Mutating a minibinder against a mycobacterial core-binding domain protein

The target is a core-binding (CB) domain-containing protein from Mycobacterium: MTVRVQRVDEGYRLGGDWEGLDSANAFLTHLAGRGFSAATVRAYAFDVANLARFLTERDVTLSEVQAPLVFDWIDWQGYAAPVGPSRAQLQPRR

The starting binder is: SEAERFAERAHRRSERQLDEAEREDEEGLRRARGESPELARLAFLLLKAVLVLQIVRDIAQIARLAGEVPNPRVKKLMSDMAARARRIARL

The predicted pose of the binder on its target:
Amino acid sequence: MTVRVQRVDEGYRLGGDWEGLDSANAFLTHLAGRGFSAATVRAYAFDVANLARFLTERDVTLSEVQAPLVFDWIDWQGYAAPVGPSRAQLQPRR
Amino acid sequence: SEAERFAERAHRRSERQLDEAEREDEEGLRRARGESPELARLAFLLLKAVLVLQIVRDIAQIARLAGEVPNPRVKKLMSDMAARARRIARL
């Protein structure tokens, strides 16, 4: 599965073969229509692409997501917070 | 302090993020009536997920700037932000 952020005339969209793609693009179009800056829309697009990868790894569709899973996704991101040794081991890809 | 200044800004940002989520919750219902209800529902889910992530990122940055033990004011601001993230997630 691949999900890519694409620059388009009116902001940013996701491309690829993720099952939630239409929903993601509706979300991004809505943000652009609300007047969010292109930089903000771009940042949100990358966050959604990251979420798509997480959900795919867990074999969960977007419609199945509940609040606890959102927090699991945030933990999975591996922020360099001073909690737990496993967080300290989340180095960039390799 | 730099940590305190960043925390104040991030705290105000989390207030706006919660307000945005609550507003979109109301507007999403209207949109569901006039458009694709499933698409509208899932788009709102994505908004909530992204807003929660952004608040948590700000909390992590505050912790990084404050060091191991933030002062009571900074801790209060972080706690407020965490509560807002949980509130958004429950919408």
């Amino acid at each position: 599965m691949t999900v890519r952020v694409q620059r388009v005339d009116e902001g940013y969209r996701l491309g690829g073969d993720w099952e939630g793609l239409d929903s993601a693009n509706a979300f991004l179009t809505h943000l652009a229509g609300r007047g969010f800056s292109a930089a903000t829309v771009r940042a949100y697009a990358f966050d959604v692409a990251n979420l798509a990868r997480f959900l795919t790894e867990r074999d969960v569709t977007l419609s199945e997501v509940q609040a606890p899973l959102v927090f699991d996704w945030i933990d999975w991101q591996g922020y360099a917070a001073p909690v737990g040794p496993s967080r300290a081991q989340l180095q960039p890809r390799r | 302090s730099e940590a305190e200044r960043f925390a104040e800004r991030a705290h105000r940002r989390s207030e706006r993020q919660l307000d945005e989520a609550e507003r979109e919750d109301e507007e999403g219902l209207r949109r569901a009536r006039g458009e694709s209800p499933e698409l509208a529902r899932l788009a709102f889910l994505l908004l909530k997920a992204v807003l929660v992530l952004q608040i948590v990122r700000d909390i992590a940055q505050i912790a990084r700037l404050a060091g191991e033990v933030p002062n009571p004011r900074v801790k209060k601001l972080m706690s407020d932000m965490a509560a807002r993230a949980r509130r958004i997630a429950r919408l």

Every structure and every effect on binding described here comes from computational prediction, not from a laboratory measurement.

The first variant mutates the binder's Leu47 to Arg. In terms of predicted binding, this is a large step backward from the template, meaning the best design so far, here the starting binder. Leu47, in the binder's second helix, rests against the target's Phe27. With arginine, the model cannot place the binder reliably. A likely reason is that burying a charge against a nonpolar surface strips away its water and offers little in return.

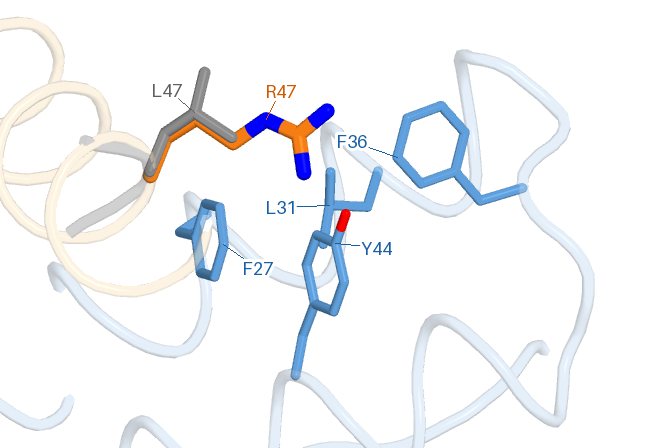
Leu47 to Arg, laid onto the template's pose near target Phe27, Leu31, Phe36 and Tyr44, with the old side chain gray, the new one orange and target residues blue. Here and below, any dashes link polar atoms that lie close in one sampled model; the text counts only contacts that most of the models share.

The next variant combines Ala43 to Val, Leu46 to Trp, Arg57 to Trp and Ala85 to Trp. Given these mutations, predicted binding drops sharply. In the template, Ala43 touches target Phe27, and Leu46 sits among target Ser23, Ala24, Phe27, Val48 and Leu62. Arg57 forms a salt bridge with target Asp47 and a hydrogen bond with target Tyr79, while Ala85 has no steady partner. No dependable complex emerges. Crowding at 46 and lost charge pairing at 57 are both plausible causes, but this variant cannot separate them.

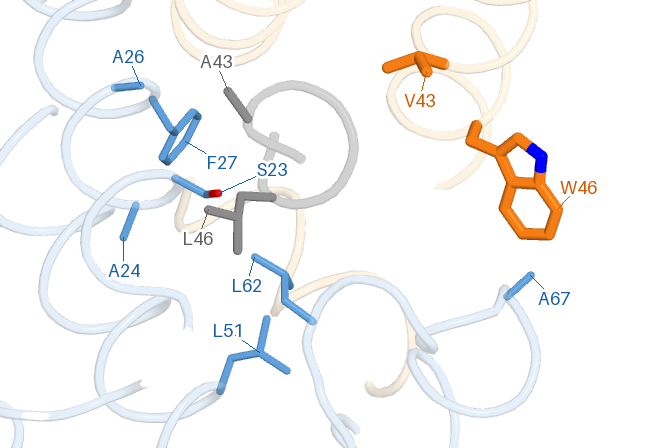
Leu46 to Trp and Ala43 to Val, laid onto the template's pose near target Ser23, Ala24, Ala26, Phe27 and Leu62.

Leu45 to Lys appears beneficial to binding in the prediction. The leucine, also in the second helix, lies against target Leu62 and Val65. Lysine instead hydrogen-bonds to the backbone of target Leu62, Ser63 and Val65, where a helix gives way to a loop. Carbonyl oxygens at a helix end often lack partners, so an amino group probably serves them better than a hydrocarbon does. Lys45 is carried forward in the new template.

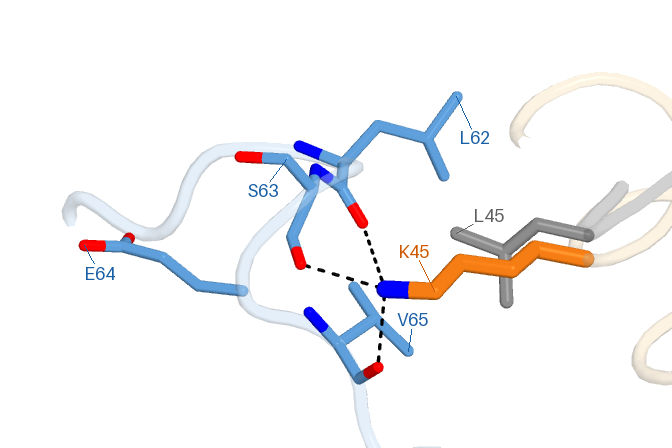
Leu45 to Lys beside target Leu62, Ser63, Glu64 and Val65.

Now come Phe6 to Arg, Glu38 to Arg, Ala43 to Tyr and Arg57 to Leu together. Of the two, the template and this variant, the better predicted binder is the template, by a wide margin. Phe6 has no stable contact with the target, and Glu38 only grazes target Ser63. Tyrosine adds much bulk beside target Phe27, and leucine cannot reproduce Arg57's polar bonds to target Asp47 and Tyr79. Either could matter, but the variant has no trustworthy docked structure to inspect.

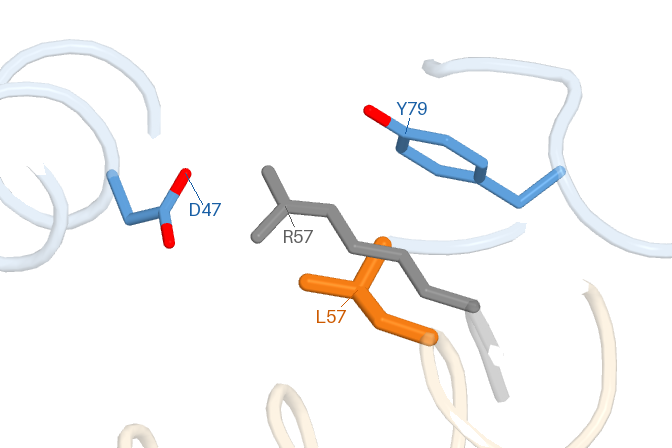
Arg57 to Leu, laid onto the template's pose beside target Asp47 and Tyr79.

Think of the next mutation, Gln54 to Arg, as a predicted upgrade to binding. The glutamine, in the second helix, leans on target Tyr44 and hydrogen-bonds to it. Arginine gives up that bond but keeps the packing and adds a salt bridge to target Asp47, which already pairs with the binder's Arg57. A long cationic side chain seems to suit a site with an aromatic ring beside an acid. Arg54 joins Lys45 in the template.

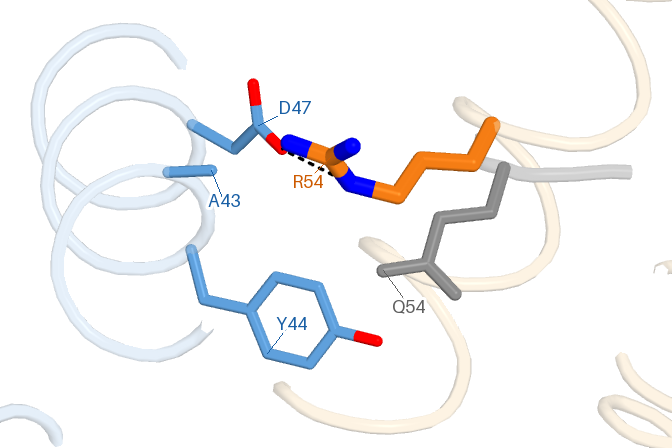
Gln54 to Arg beside target Ala43, Tyr44 and Asp47.

Basically, Leu39 to Met pushes predicted binding downward. Near the start of the second helix, leucine touches target Ser23 and Ala26, and methionine touches the same residues. The contacts do not explain the loss, and the template keeps its leucine.

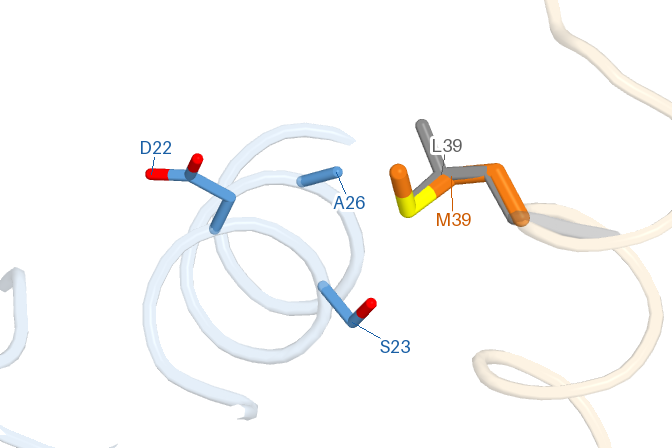
Leu39 to Met beside target Asp22, Ser23 and Ala26.

The following variant carries Glu24 to Asp, Leu39 to Trp, Leu46 to Ile and Arg86 to Lys. In terms of predicted binding, it is a step backward from the template. In the first helix, the shorter Asp24 keeps the salt bridge to target Arg34 but loses the hydrogen bond to target His30. Trp39 retains target Ala26 but not Ser23, Ile46 keeps the leucine's neighbors, and position 86 remains marginal. The binder's Lys45 also loses its backbone bonds to target Leu62 and Ser63. The weakened polar contacts may account for the drop, though no single mutation can be blamed.

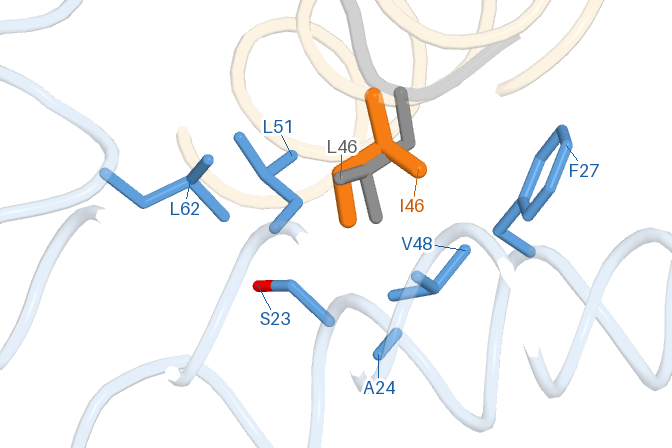
Leu46 to Ile among target Ser23, Ala24, Phe27, Val48, Leu51 and Leu62.

Given Ala49 to Pro, modelled binding drops steeply. Alanine sits against target Val70, and proline touches both Val70 and Trp73. However, proline lacks the backbone NH that helical hydrogen bonding needs, and this position lies in the middle of the main binding helix. Strain there is the likely cost. Consistent with that, the binder's Lys45 loses its bond to target Leu62, and its Val52 loses touch with target Phe71.

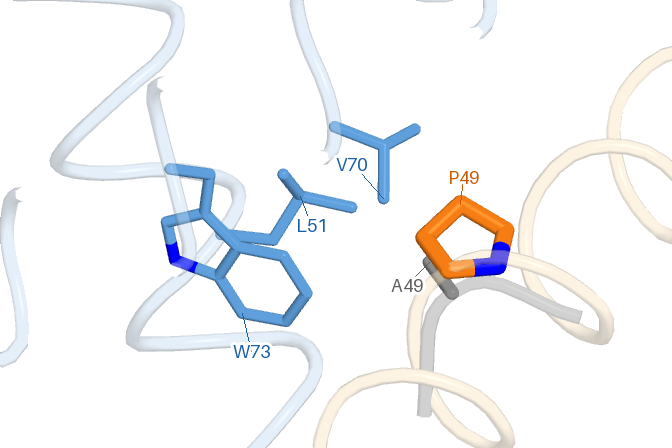
Ala49 to Pro near target Leu51, Val70 and Trp73.

Val52 to Ile appears detrimental to predicted binding. Both side chains meet target Val70 and Phe71, so the added carbon finds no new partner. Meanwhile Ala89, in the binder's third helix, loses contact with target Phe71. Perhaps the larger residue nudges that ring away from the third helix. Valine stays.

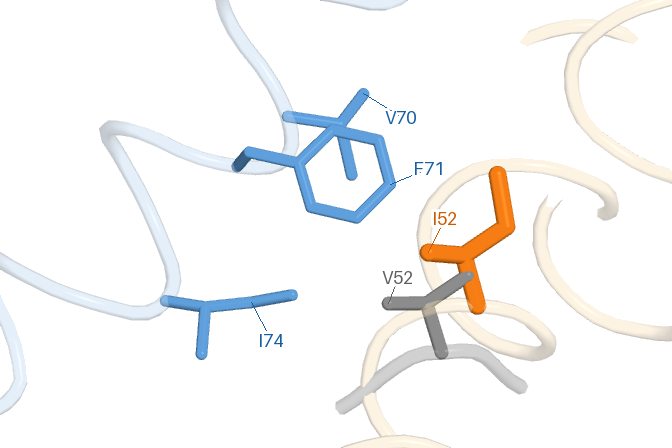
Val52 to Ile against target Val70, Phe71 and Ile74.

Of the two, the template and the Leu46 to Met variant, the template is predicted to be much the better binder. Methionine keeps the leucine's contacts with target Ala24, Phe27, Val48 and Leu62 and also reaches Ser23, so the contacts alone do not explain the result. This pocket may prefer leucine's particular branched shape to a flexible, unbranched chain. Touching more residues does not guarantee a better fit.

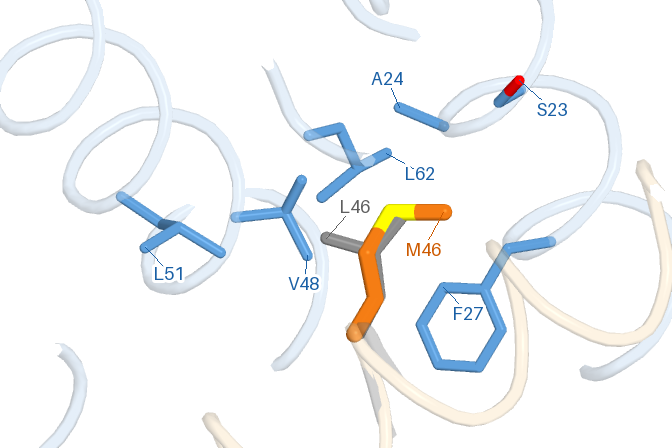
Leu46 to Met among target Ser23, Ala24, Phe27, Val48, Leu51 and Leu62.

Next are Glu27 to Asp, Ala43 to Val, Leu53 to Phe and Arg54 to Lys. Think of the set as a predicted downgrade to binding. Asp27 loses the glutamate's salt bridge to target Arg34. Val43 extends from target Phe27 to Ala26 and His30, Phe53 adds target Gln77 to Asp47, Trp73 and Ile74, and Lys54 preserves the arginine's partners. Elsewhere, the binder's Lys45, Ala49 and Val50 lose contacts with target Leu62, Val70 and Asp47, respectively. The helix may sit less snugly, but the responsible mutation is unclear.

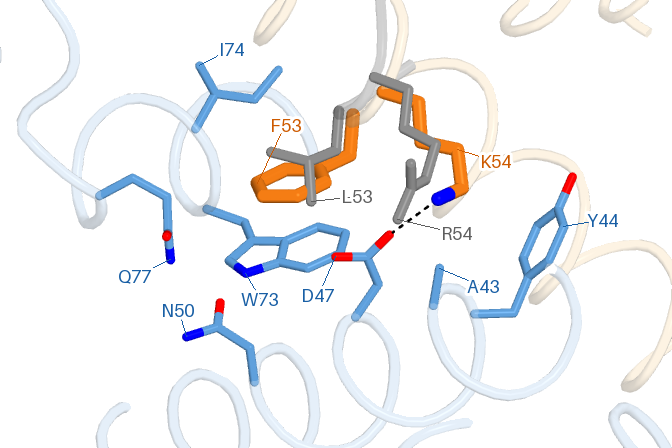
Leu53 to Phe and Arg54 to Lys near target Tyr44, Asp47, Trp73, Ile74 and Gln77.

Basically, Leu46 to Phe pushes predicted binding far downward. The leucine's place among target Ala24, Phe27, Val48 and Leu62 probably cannot hold a rigid ring, and the model finds no convincing way to dock the variant. Taken with methionine, and with the less direct evidence from tryptophan and isoleucine, this suggests a pocket that selects for shape as well as hydrophobicity.

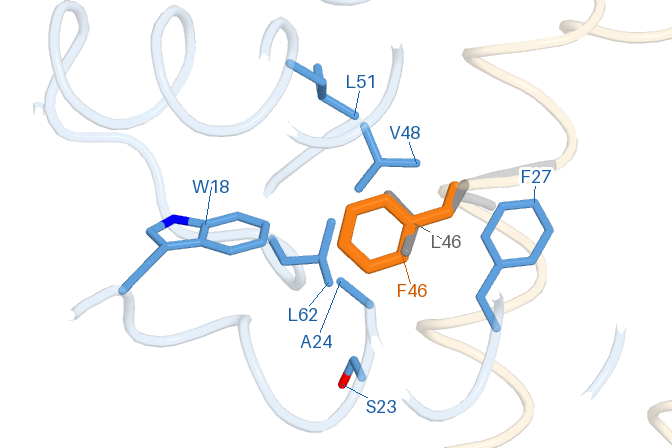
Leu46 to Phe, laid onto the template's pose among target Ala24, Phe27, Val48, Leu51 and Leu62.

In terms of predicted binding, Lys45 to Arg is a large step backward from the template. Arginine still hydrogen-bonds to the backbone of target Ser63 and Val65, but it loses the bond to Leu62 and the packing against Val65. The binder's Leu53 also comes away from target Ile74. Positive charge is apparently not enough: lysine's compact tip probably fits this cluster of carbonyls better than a broad, flat guanidinium group.

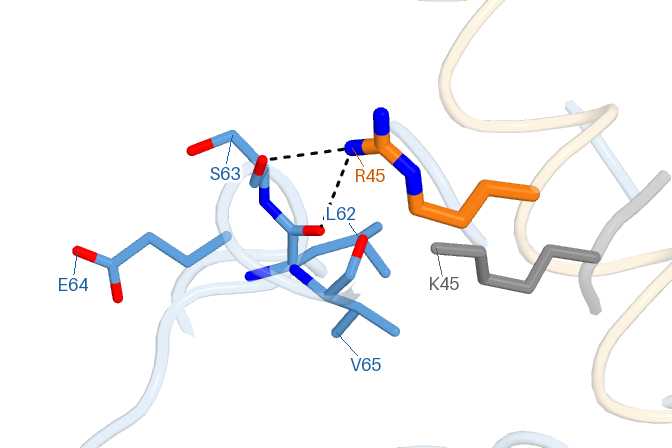
Lys45 to Arg beside target Leu62, Ser63, Glu64 and Val65.

Given Arg41 to Glu, predicted binding drops. The arginine, early in the second helix, just brushes target Ser63, and glutamate has no lasting contact. So small a change explains little. An acid may be unwelcome near target Glu64, but that is conjecture.

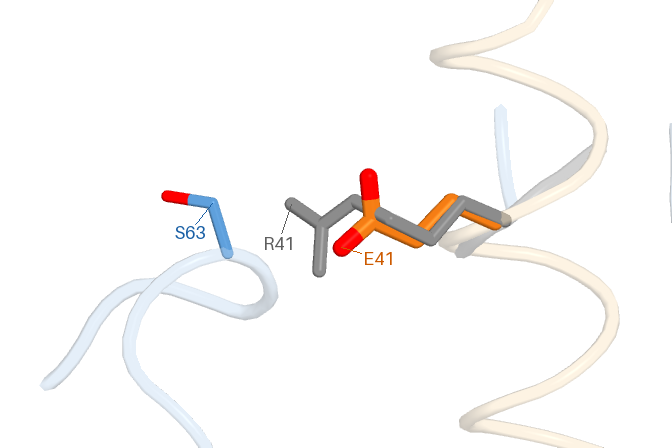
Arg41 to Glu near target Ser63.

The combination of Leu39 to Met, Leu42 to Asn, Ala43 to Val and Ala63 to Glu appears beneficial to predicted binding. Leu42 lies against target Ser23, Leu62 and Ser63. Asparagine gives up Ser23, keeps Leu62 and hydrogen-bonds to Ser63, as the binder's Glu38 now does too. Val43 covers target Ala26 as well as Phe27, and Met39 shifts from target Ser23 and Ala26 to Asp22 and Ser23. The binder's Glu63 makes no steady contact with the target.

Better polar pairing and fuller packing could both contribute, but none of these mutations can take the credit alone. Met39 by itself was unfavorable in the model, so it is either helped by its new neighbors or outweighed by them. All four mutations enter the template.

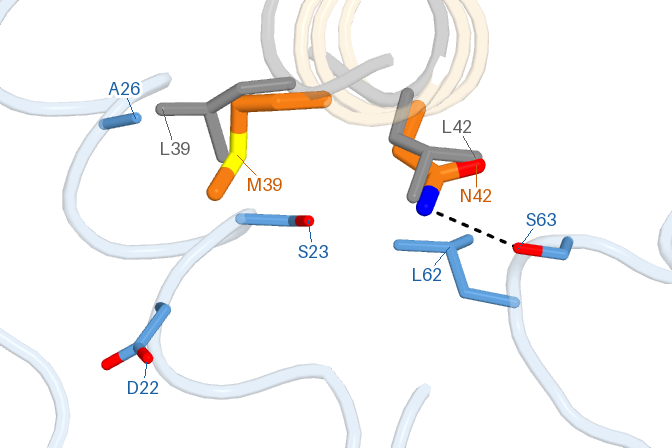
Leu42 to Asn and Leu39 to Met near target Asp22, Ser23, Ala26, Leu62 and Ser63.

Another variant combines Arg33 to Leu, Met39 to Leu, Val43 to Tyr and Val74 to Ala. Of the two, template and variant, the template is by far the better predicted binder. Tyr43 trades target Ala26 for His30 while keeping Phe27, and Leu39 only skims target Ser23 and Ala26. Neither Leu33 nor Ala74 engages the target steadily. The binder's Glu38 and Asn42 both lose their hydrogen bonds to target Ser63. The bulky tyrosine may lever this end of the helix out of position, though its effect is not isolated.

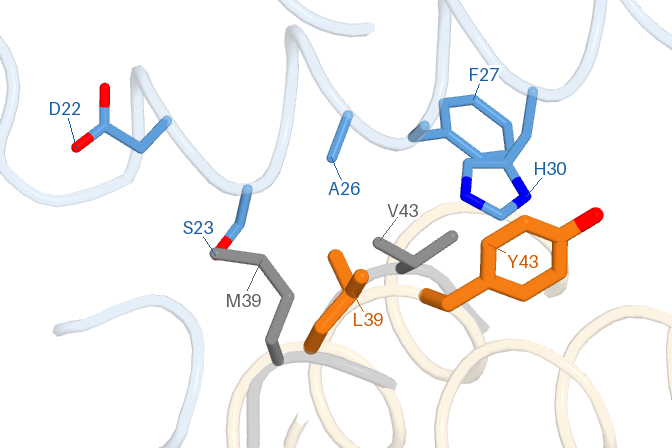
Val43 to Tyr and Met39 to Leu near target Asp22, Ser23, Ala26, Phe27 and His30.

Think of Gln17 to Arg as a neutral mutation for predicted binding. The glutamine, in the first helix, has no regular partner on the target, whereas arginine reaches Tyr44 and hydrogen-bonds to it. The new bond may merely replace bonds to water while restraining a flexible side chain. The template is unchanged.

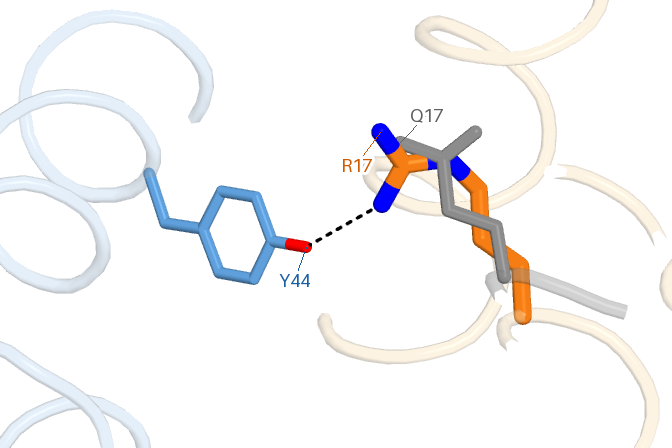
Gln17 to Arg beside target Tyr44.

Basically, Arg33 to Leu leaves predicted binding about where it was. In the loop between the binder's first two helices, arginine lightly touches target His30, and leucine settles against it. Elsewhere, the binder's Arg23 is no longer close to the like-charged target Arg34, but its Arg57 loses a hydrogen bond to target Gln77. These small changes may cancel, and the mutation is not kept. The result also makes Leu33 an unlikely sole cause of the earlier loss in combination.

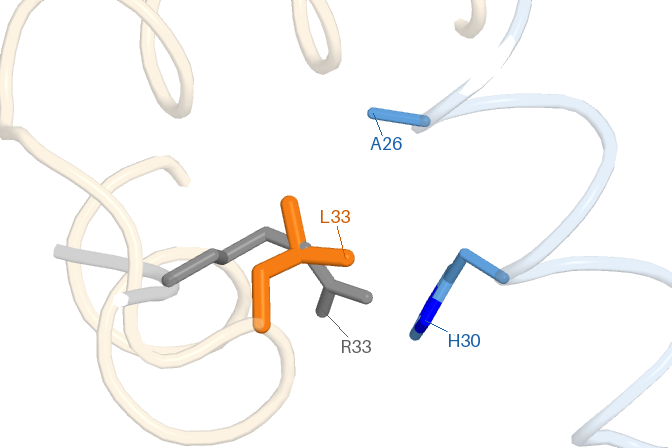
Arg33 to Leu near target Ala26 and His30.

Now take Glu20 to Tyr, Leu47 to Val, Arg54 to Leu and Ala60 to Ser. In terms of predicted binding, this variant is a large step backward from the template. Tyr20 exchanges packing on target Phe36 for a hydrogen bond to His30, and Ser60 bonds to the backbone of target Ala80. Val47 still touches target Phe27. Leu54 keeps target Tyr44 but forfeits the salt bridge to Asp47. The whole binder shifts, and its Glu38 and Asn42 release target Ser63. The lost salt bridge is a reasonable suspect, given the earlier predicted gain from Arg54, but the other mutations may share the blame.

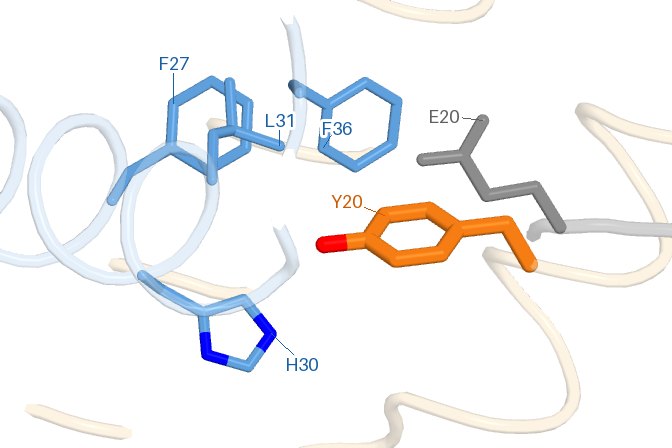
Glu20 to Tyr near target Phe27, His30, Leu31 and Phe36.

The best design overall carries Leu39 to Met, Leu42 to Asn, Ala43 to Val, Leu45 to Lys, Gln54 to Arg and Ala63 to Glu. It is predicted to bind far better than the starting binder, with a confidently modelled interface.

Its sequence is: SEAERFAERAHRRSERQLDEAEREDEEGLRRARGESPEMARNVFKLLKAVLVLRIVRDIAQIERLAGEVPNPRVKKLMSDMAARARRIARL

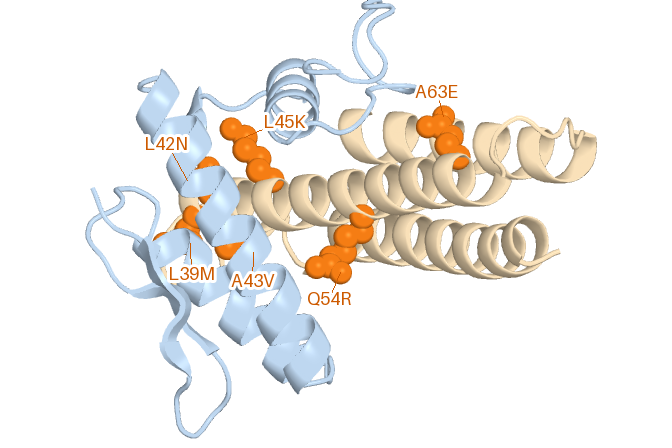
The final complex, with the target pale blue, the binder pale orange and the side chains that differ from the start as orange spheres.

For this target, the predictions favor an unbroken second helix with a closely fitted nonpolar face. Leucine suits binder position 46, in the pocket formed by target Ala24, Phe27, Val48 and Leu62, and position 47, against target Phe27. Small residues, Ala49 and Val52, suit the surface around target Val70 and Phe71. The best design also places Val43 against target Ala26 and Phe27, and Leu53 against target Trp73 and Ile74, although neither position was varied alone.

Around that face, the predictions favor specific polar partners. The clearest are lysine at 45 for the backbone of target Leu62, Ser63 and Val65, and arginine at 54 for target Tyr44 and Asp47. With less direct support, they favor Arg57 for target Asp47 and Tyr79, Glu38 and Asn42 for target Ser63, and Glu24 for target His30 and Arg34.

They argue against methionine or an aromatic ring at 46, arginine at 45 or 47, proline at 49, isoleucine at 52, glutamate at 41 and, more tentatively, tyrosine at 43. Added contacts from positions 17 and 33 bring no predicted gain, so the fit of the second helix deserves attention first.